The target is a phosphatidylglycerol/phosphatidylinositol transfer protein from Mortierellaceae.

Target sequence: MKFTTAVTILATAVISAVSAQDGVYTTFKDCSTGSPTDFTATSVSISPSPLCISKPFCLTASGTLTAPITQGASYVITGRWLGRVVYTETHDLCTLLAANGQNCDVPAGPFTLNLCVDVKANYPAGWVFDFQFHAINGNNELLFCQATPDYPGIQHPHPMSGLKGVICPSIQ

Starting minibinder: SYLAEFQQLIKEALDDKEKLRPYFETEEDFDEFISLLNEFEEETDINKPEFQDRIFEILNLMYDLVVKAIKYQLRKQ

Computed backbone of the complex, before any changes:
Amino acid sequence: MKFTTAVTILATAVISAVSAQDGVYTTFKDCSTGSPTDFTATSVSISPSPLCISKPFCLTASGTLTAPITQGASYVITGRWLGRVVYTETHDLCTLLAANGQNCDVPAGPFTLNLCVDVKANYPAGWVFDFQFHAINGNNELLFCQATPDYPGIQHPHPMSGLKGVICPSIQ
Amino acid sequence: SYLAEFQQLIKEALDDKEKLRPYFETEEDFDEFISLLNEFEEETDINKPEFQDRIFEILNLMYDLVVKAIKYQLRKQ
């Protein structure tokens, strides 16, 4: 029986407990597929991790802009379940940058993006999703595309054997 | 990763959903899960704003049924 191993359930519980201490997720793959990008990232992270429903999280990316970030840029988060797009969220990139004290137009050169949004209150926590974070510049050029395949999901407040009803321990 | 393994089973069983029946304790739980999965399959091809809230509700309901199925499988051992 593929689903009945106590080892698998134990491993899930152990991984969740360890993840609650870390607070930062750094496993990303470039998804620009060889297309030119206006931002070349050397590091990318999400914090806090694991994500918690109704709480903010930030994508932080350090790298180099080969072109300015201009007004009209957008930031898009896409979630896939079983290979199908089930979630899309679009933001004005310059508005998110301004909330972090970074004003468009942003000149070319070294730059660190810090893009913060809230996890939706009704997000279906517990499932494994493929996430994609991408941005389009104001001139319609690709800024970046970064994916987190097999992200272990947004944490439920309670372990798998329990039910919802406790606070998410990784958010403190 | 138990939920990831169950998610993979769902993907494999989409051609023959009856393969999922043994994992559920009752026919009612199985029928409800299949009904949700059928609705999910229909609505993921439609890009309407209100579908994201319903899709999220379907996934939340399916999660609760999968947890129930996992608990059943553990009790059988």

All structures and outcomes here are computed, and none has been measured experimentally.

Step 1 makes I10L and L59I in the binder. I10, in helix 1, rests on target W81, while L59, in helix 4, sits among target W81, V86, P124, W127 and F129. For this variant, predicted association is strongly favored over the start, making it the running best. The pose shifts, binder L10 meets target L82, and I59 loses F129 but keeps its backbone hydrogen bond to W127. The reshaped side chains may fit this hydrophobic surface better, though neither can be credited alone.

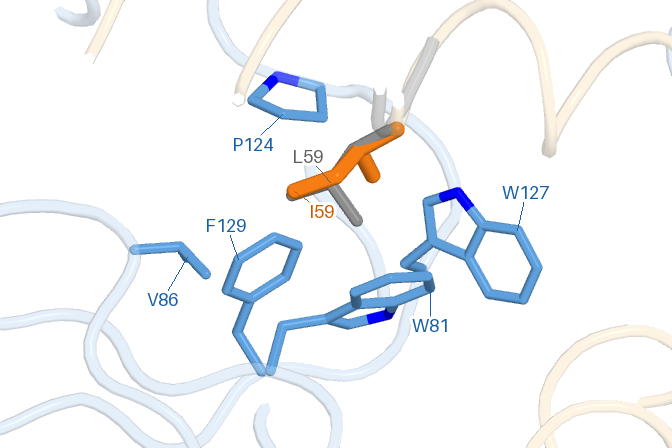
L59I beside target W81, V86, P124, W127 and F129, with the old side chain gray, the new one orange and target residues blue. Dashes in these pictures mark polar contacts in a single prediction; a bond that most other predictions lack is treated as absent in the text.

Step 2 tries V66D and L74G in helix 4. V66 leans on target W127, and L74 has no consistent partner. According to the structural model, the pair greatly decreases binding. No reliable pose emerges. A carboxylate is probably costly to bury against tryptophan, and glycine may also loosen the helix.

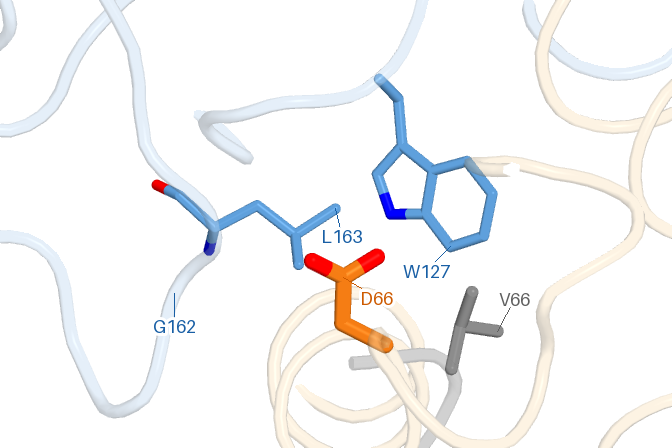
V66D, laid onto the earlier pose, with target W127, G162 and L163.

Step 3 combines L3Y and E41D. Binder L3 lies against target G126 and W127, and E41, in helix 3, has a backbone hydrogen bond to target R84. When introduced into this binder, the substitutions impair predicted binding. Y3 only grazes G126, and D41 hardly reaches R84, although binder E42 picks up a backbone bond there. Losing leucine's fit against W127 is a plausible cause.

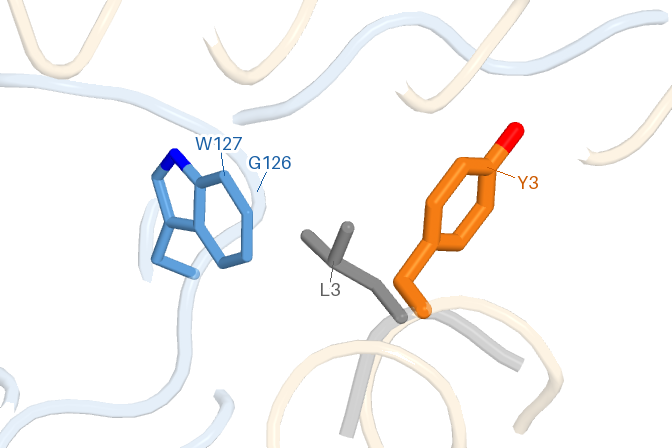
L3Y near target G126 and W127.

Step 4 pairs E5L with I59F. Binder E5 brushes target F3, and I59 occupies the patch around target W81 and W127. So, the variant versus the running best: it is predicted to bind more weakly. L5 finds target L10 and F59 adds target F129, but binder F40, M62 and Y63 each give up a contact. The larger ring may be nudging its neighbors out of place.

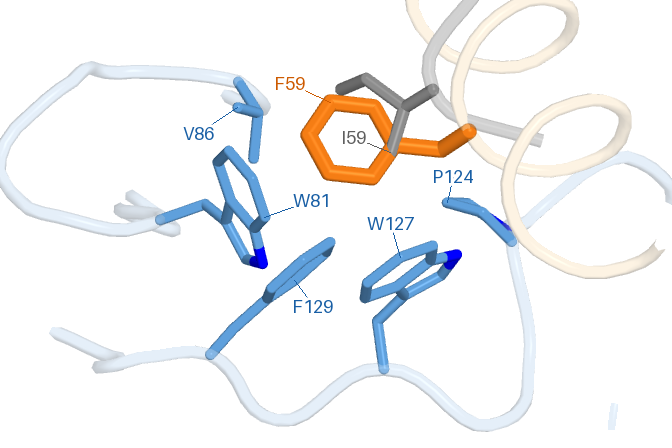
I59F among target W81, V86, P124, W127 and F129.

Step 5 brings L9F and Y23D. Binder L9 skims target M1, and Y23, in helix 2, hydrogen bonds to the M1 backbone. For the binder carrying both, modelled association is strongly disfavored. The pose moves, F9 settles on target F3, and D23 has only glancing contact with target K2 and F3. Binder Q7 also loses its hydrogen bond to target V128, so the damage may come from repositioning helix 1.

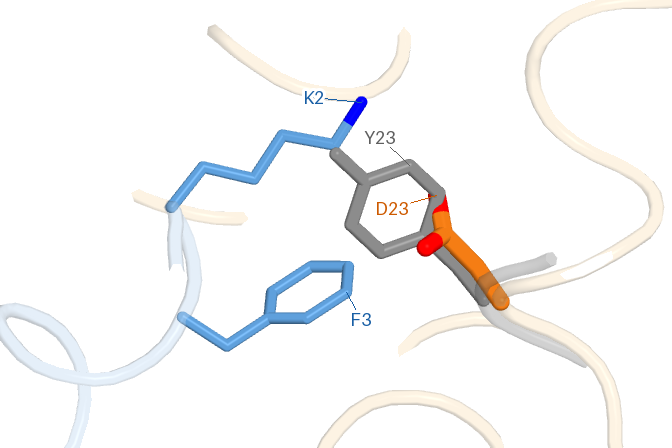
Y23D near target K2 and F3, with the old binder laid onto the new pose.

Step 6 tests Y2W and F40M. Binder Y2 lightly touches target F3, A6 and L163, while F40, in helix 3, nestles against target W81, L82, R84 and V86. The model has these substitutions decreasing binding. W2 reaches target L10 and P159, but M40 keeps only W81 and forms a backbone bond to R84. Flexible methionine probably covers this patch less well than a broad ring.

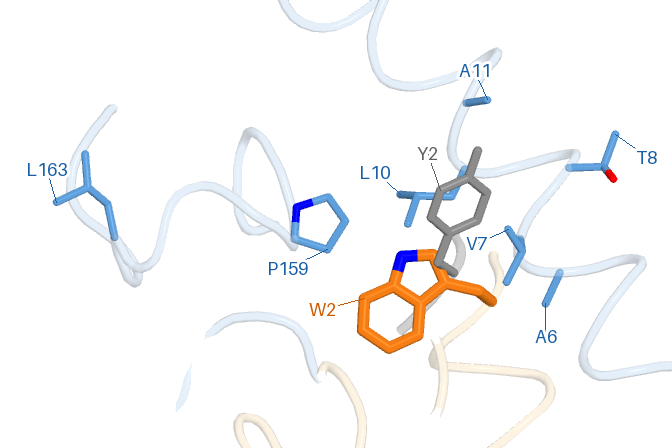
Y2W with target A6, V7, T8, L10, A11, P159 and L163.

Step 7 makes F40P and N60D, changing that same binder phenylalanine and a helix 4 asparagine that rests on target P124. Together they severely impair predicted binding. D60 still touches P124, but P40 has no lasting contact, and binder E41 trades its backbone bond to target R84 for a salt bridge. Proline removes the ring and likely distorts helix 3, though the new charge at 60 could contribute.

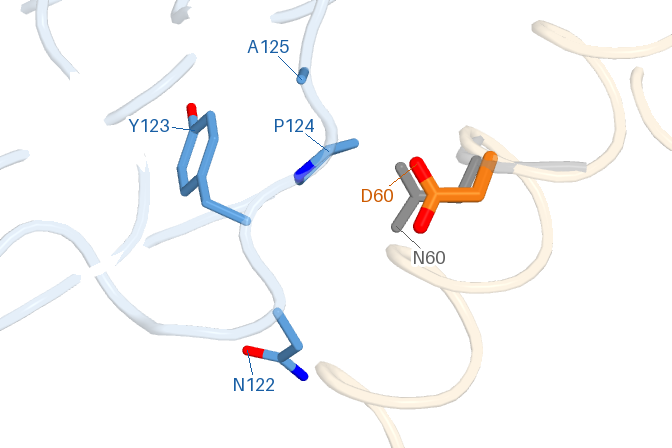
N60D beside target N122, Y123, P124 and A125.

Step 8 tries Y63H and L74Q in helix 4. Y63 covers target G126 and W127, while L74 has no regular contact. Against the running best, the variant is expected to bind about the same, and it is not kept. H63 retains W127 without G126, and Q74 stays unengaged. A smaller, polar ring seems sufficient at 63.

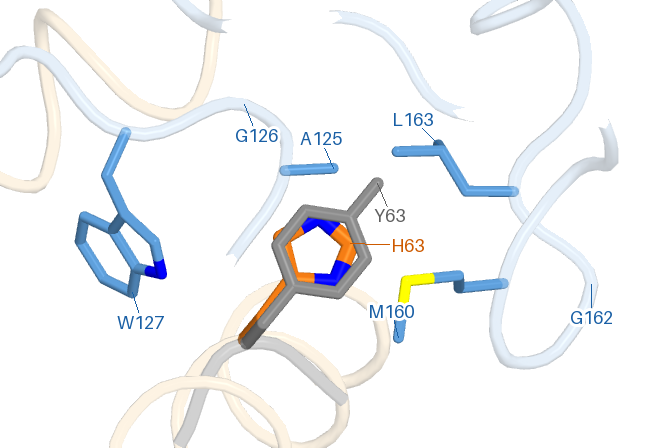
Y63H with target A125, G126, W127, M160, G162 and L163.

Step 9 combines E12D and M62L. Binder E12 makes no stable contact, and M62, in helix 4, touches target W81. Predicted association is on par with the running best, which stays in place. D12 remains free and L62 still meets W81. Both substitutions preserve the original chemistry, which probably explains the tolerance.

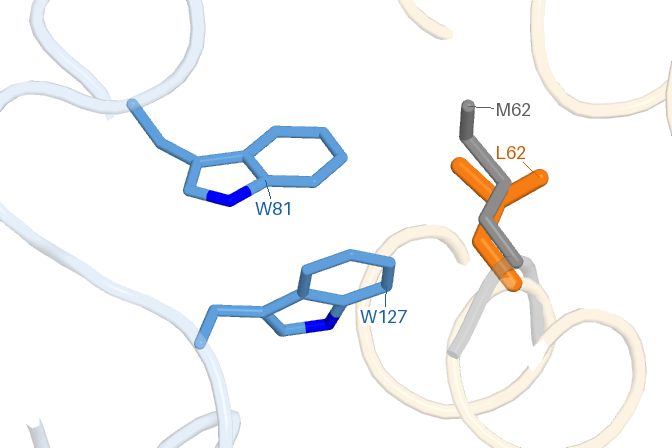
M62L beside target W81 and W127.

Step 10 pairs L3D with Q77A. Binder L3 sits on target G126 and W127, and the terminal Q77 has no steady partner. According to the model, binding decreases. D3 keeps G126 but loses W127, and A77 gains nothing. Tyrosine at position 3 also lost W127, which suggests that this spot prefers a medium aliphatic side chain.

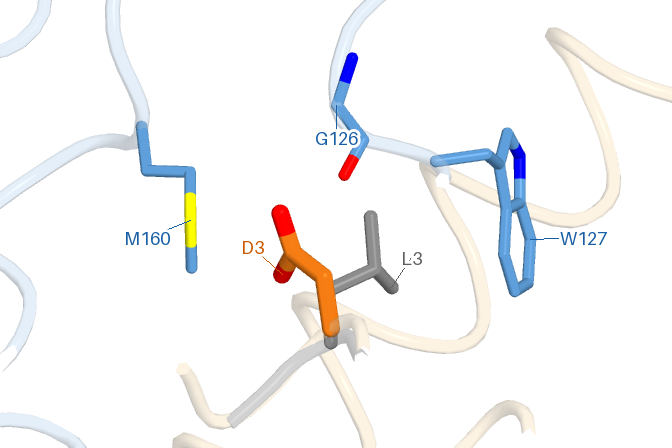
L3D near target G126, W127 and M160.

Step 11 introduces E12V and V66Y, replacing the binder's unengaged glutamate and its valine against target W127. These sharply impair predicted binding. Neither new residue holds a contact, and binder I70 loses target L163. With aspartate also faring badly in step 2, position 66 seems to need something both small and nonpolar, although each test included a second substitution.

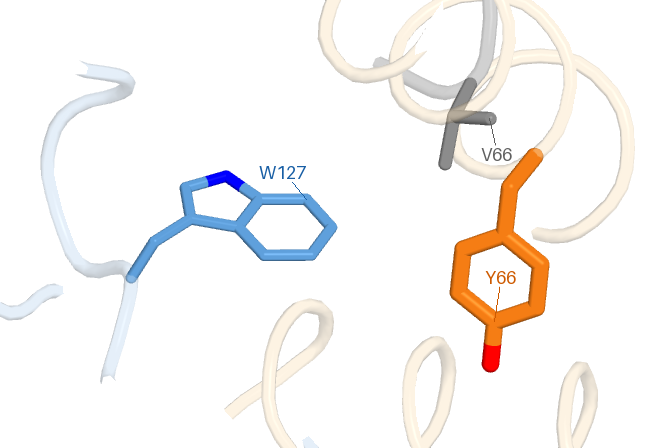
V66Y near target W127.

Step 12 makes Q7R and E12Q in helix 1. Q7 touches target W127 and V128 and hydrogen bonds to the V128 backbone, while E12 has no consistent contact. Compared with the running best, this variant is predicted to bind more weakly. R7 keeps the hydrogen bond and forms salt bridges with target D130 and D150, but leaves W127, and Q12 stays free. Exposed salt bridges may not repay the lost packing and the cost of shedding water.

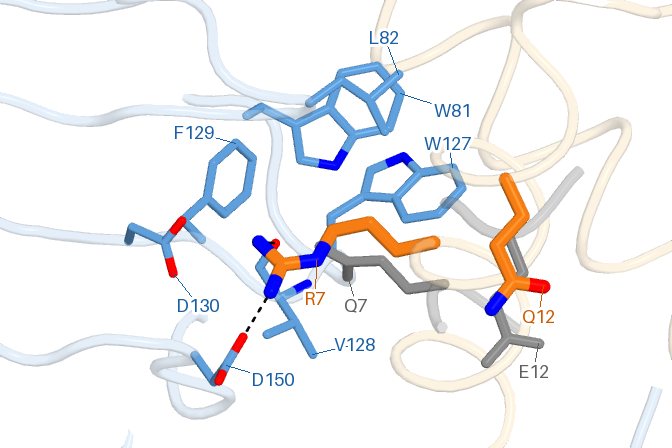
Q7R and E12Q with target W81, L82, W127, V128, F129, D130 and D150.

Step 13 tests E5W and F56Y. Binder E5 grazes target F3, and F56, in helix 4, fits against target Y87, K120, N122, Y123 and P124. Modelled association is disfavored relative to the running best. W5 finds no stable partner, Y56 loses K120 and Y123, and binder D53 loses its hydrogen bond to N122. The added hydroxyl may not fit a site that phenylalanine already fills.

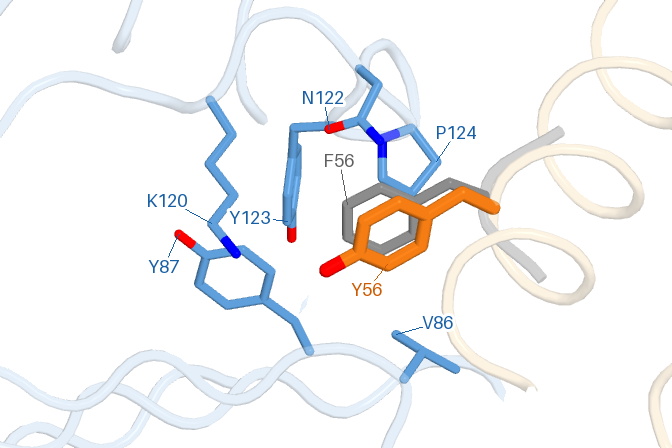
F56Y among target V86, Y87, K120, N122, Y123 and P124.

Step 14 combines A4D and Y63R. Binder A4 just reaches target V128, and Y63 lies over target G126 and W127. According to the model, the pair increases binding, and it becomes the running best. In a shifted pose, D4 forms a salt bridge with target K164, while R63 stays against W127 and hydrogen bonds to the target A125 backbone. Arginine can lie along a ring while its tip reaches a carbonyl, so it may add a polar bond without sacrificing W127. Either substitution could account for the gain.

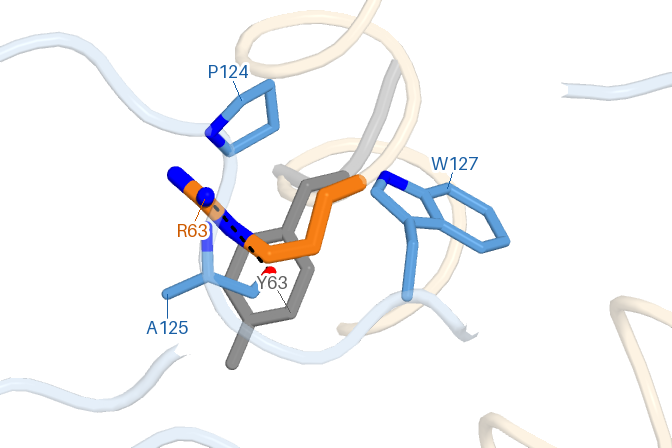
Y63R with target P124, A125 and W127, the old binder laid onto the new pose.

Step 15 makes F56L and I59Y. Binder F56 now spans target V86, Y87 and N122 through P124, and I59 touches target W81, V86, P124, W127 and F129. In this binder, the substitutions greatly impair predicted binding. L56 keeps only N122 and P124, Y59 loses F129, and the pose shifts, breaking binder D4's salt bridge. Leucine probably underfills one site while tyrosine crowds the other.

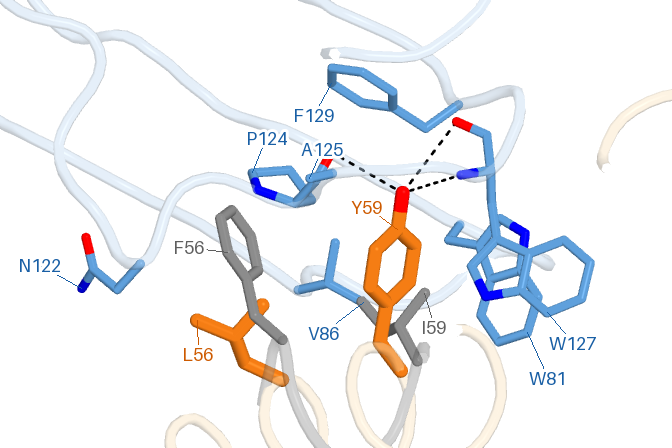
I59Y and F56L with target W81, V86, N122, P124, A125, W127 and F129.

Step 16 tries F56N and R63A, replacing the binder ring beside target Y87 and P124 and the arginine bonded to target A125. The variant is predicted to bind far more weakly than the running best. N56 retains only P124, A63 touches W127 without the A125 bond, and the pose moves, again costing D4 its salt bridge. Shrinking both side chains likely loosens helix 4's grip.

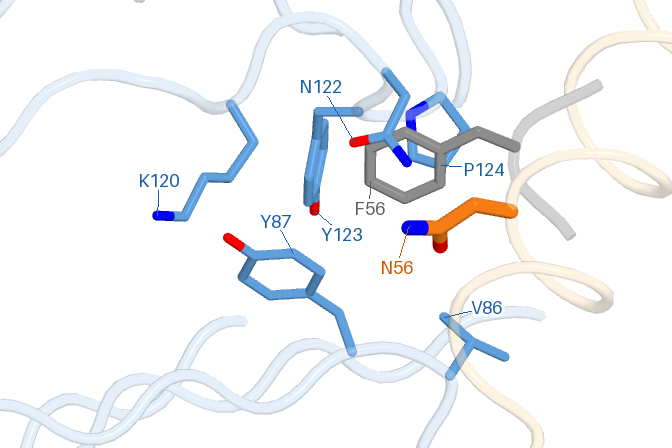
F56N with target V86, Y87, K120, N122, Y123 and P124.

The best design overall comes from step 14. It carries A4D, I10L, L59I and Y63R, has a confidently modelled interface, and is predicted to bind far better than the start.

Final sequence: SYLDEFQQLLKEALDDKEKLRPYFETEEDFDEFISLLNEFEEETDINKPEFQDRIFEIINLMRDLVVKAIKYQLRKQ

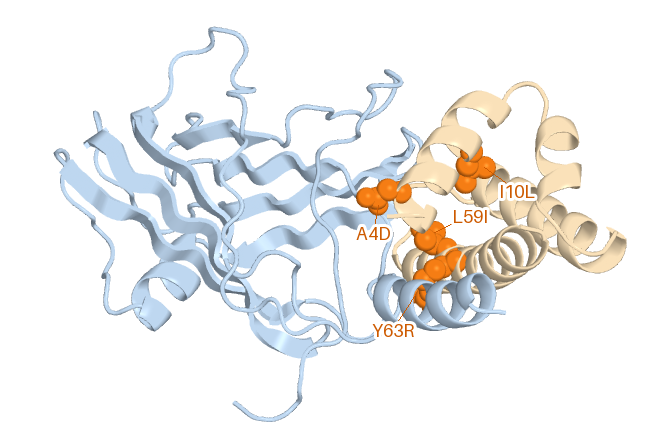
The final complex, with the target pale blue, the binder pale orange and side chains that differ from the start as orange spheres.

The predictions favor a close-fitting hydrophobic center against target W81, V86, P124 and W127, with the caveat that substitutions always came in pairs. On the binder, that means phenylalanine at 40 and 56, isoleucine at 59, methionine or leucine at 62, and valine at 66. Helix 1 completes the surface with leucines at 3 and 10 and a glutamine at 7 that bonds to the target V128 backbone.

Around that center, they favor polar groups that leave the packing intact: binder D4 toward target K164, R63 toward the A125 backbone, D53 and N60 toward N122, and E41, T44 and D45 around R84. They disfavor aromatic rings at binder positions 3, 59 and 66, acids at 3 and 66, replacing either key phenylalanine, and giving up contact with target W127 for a new salt bridge.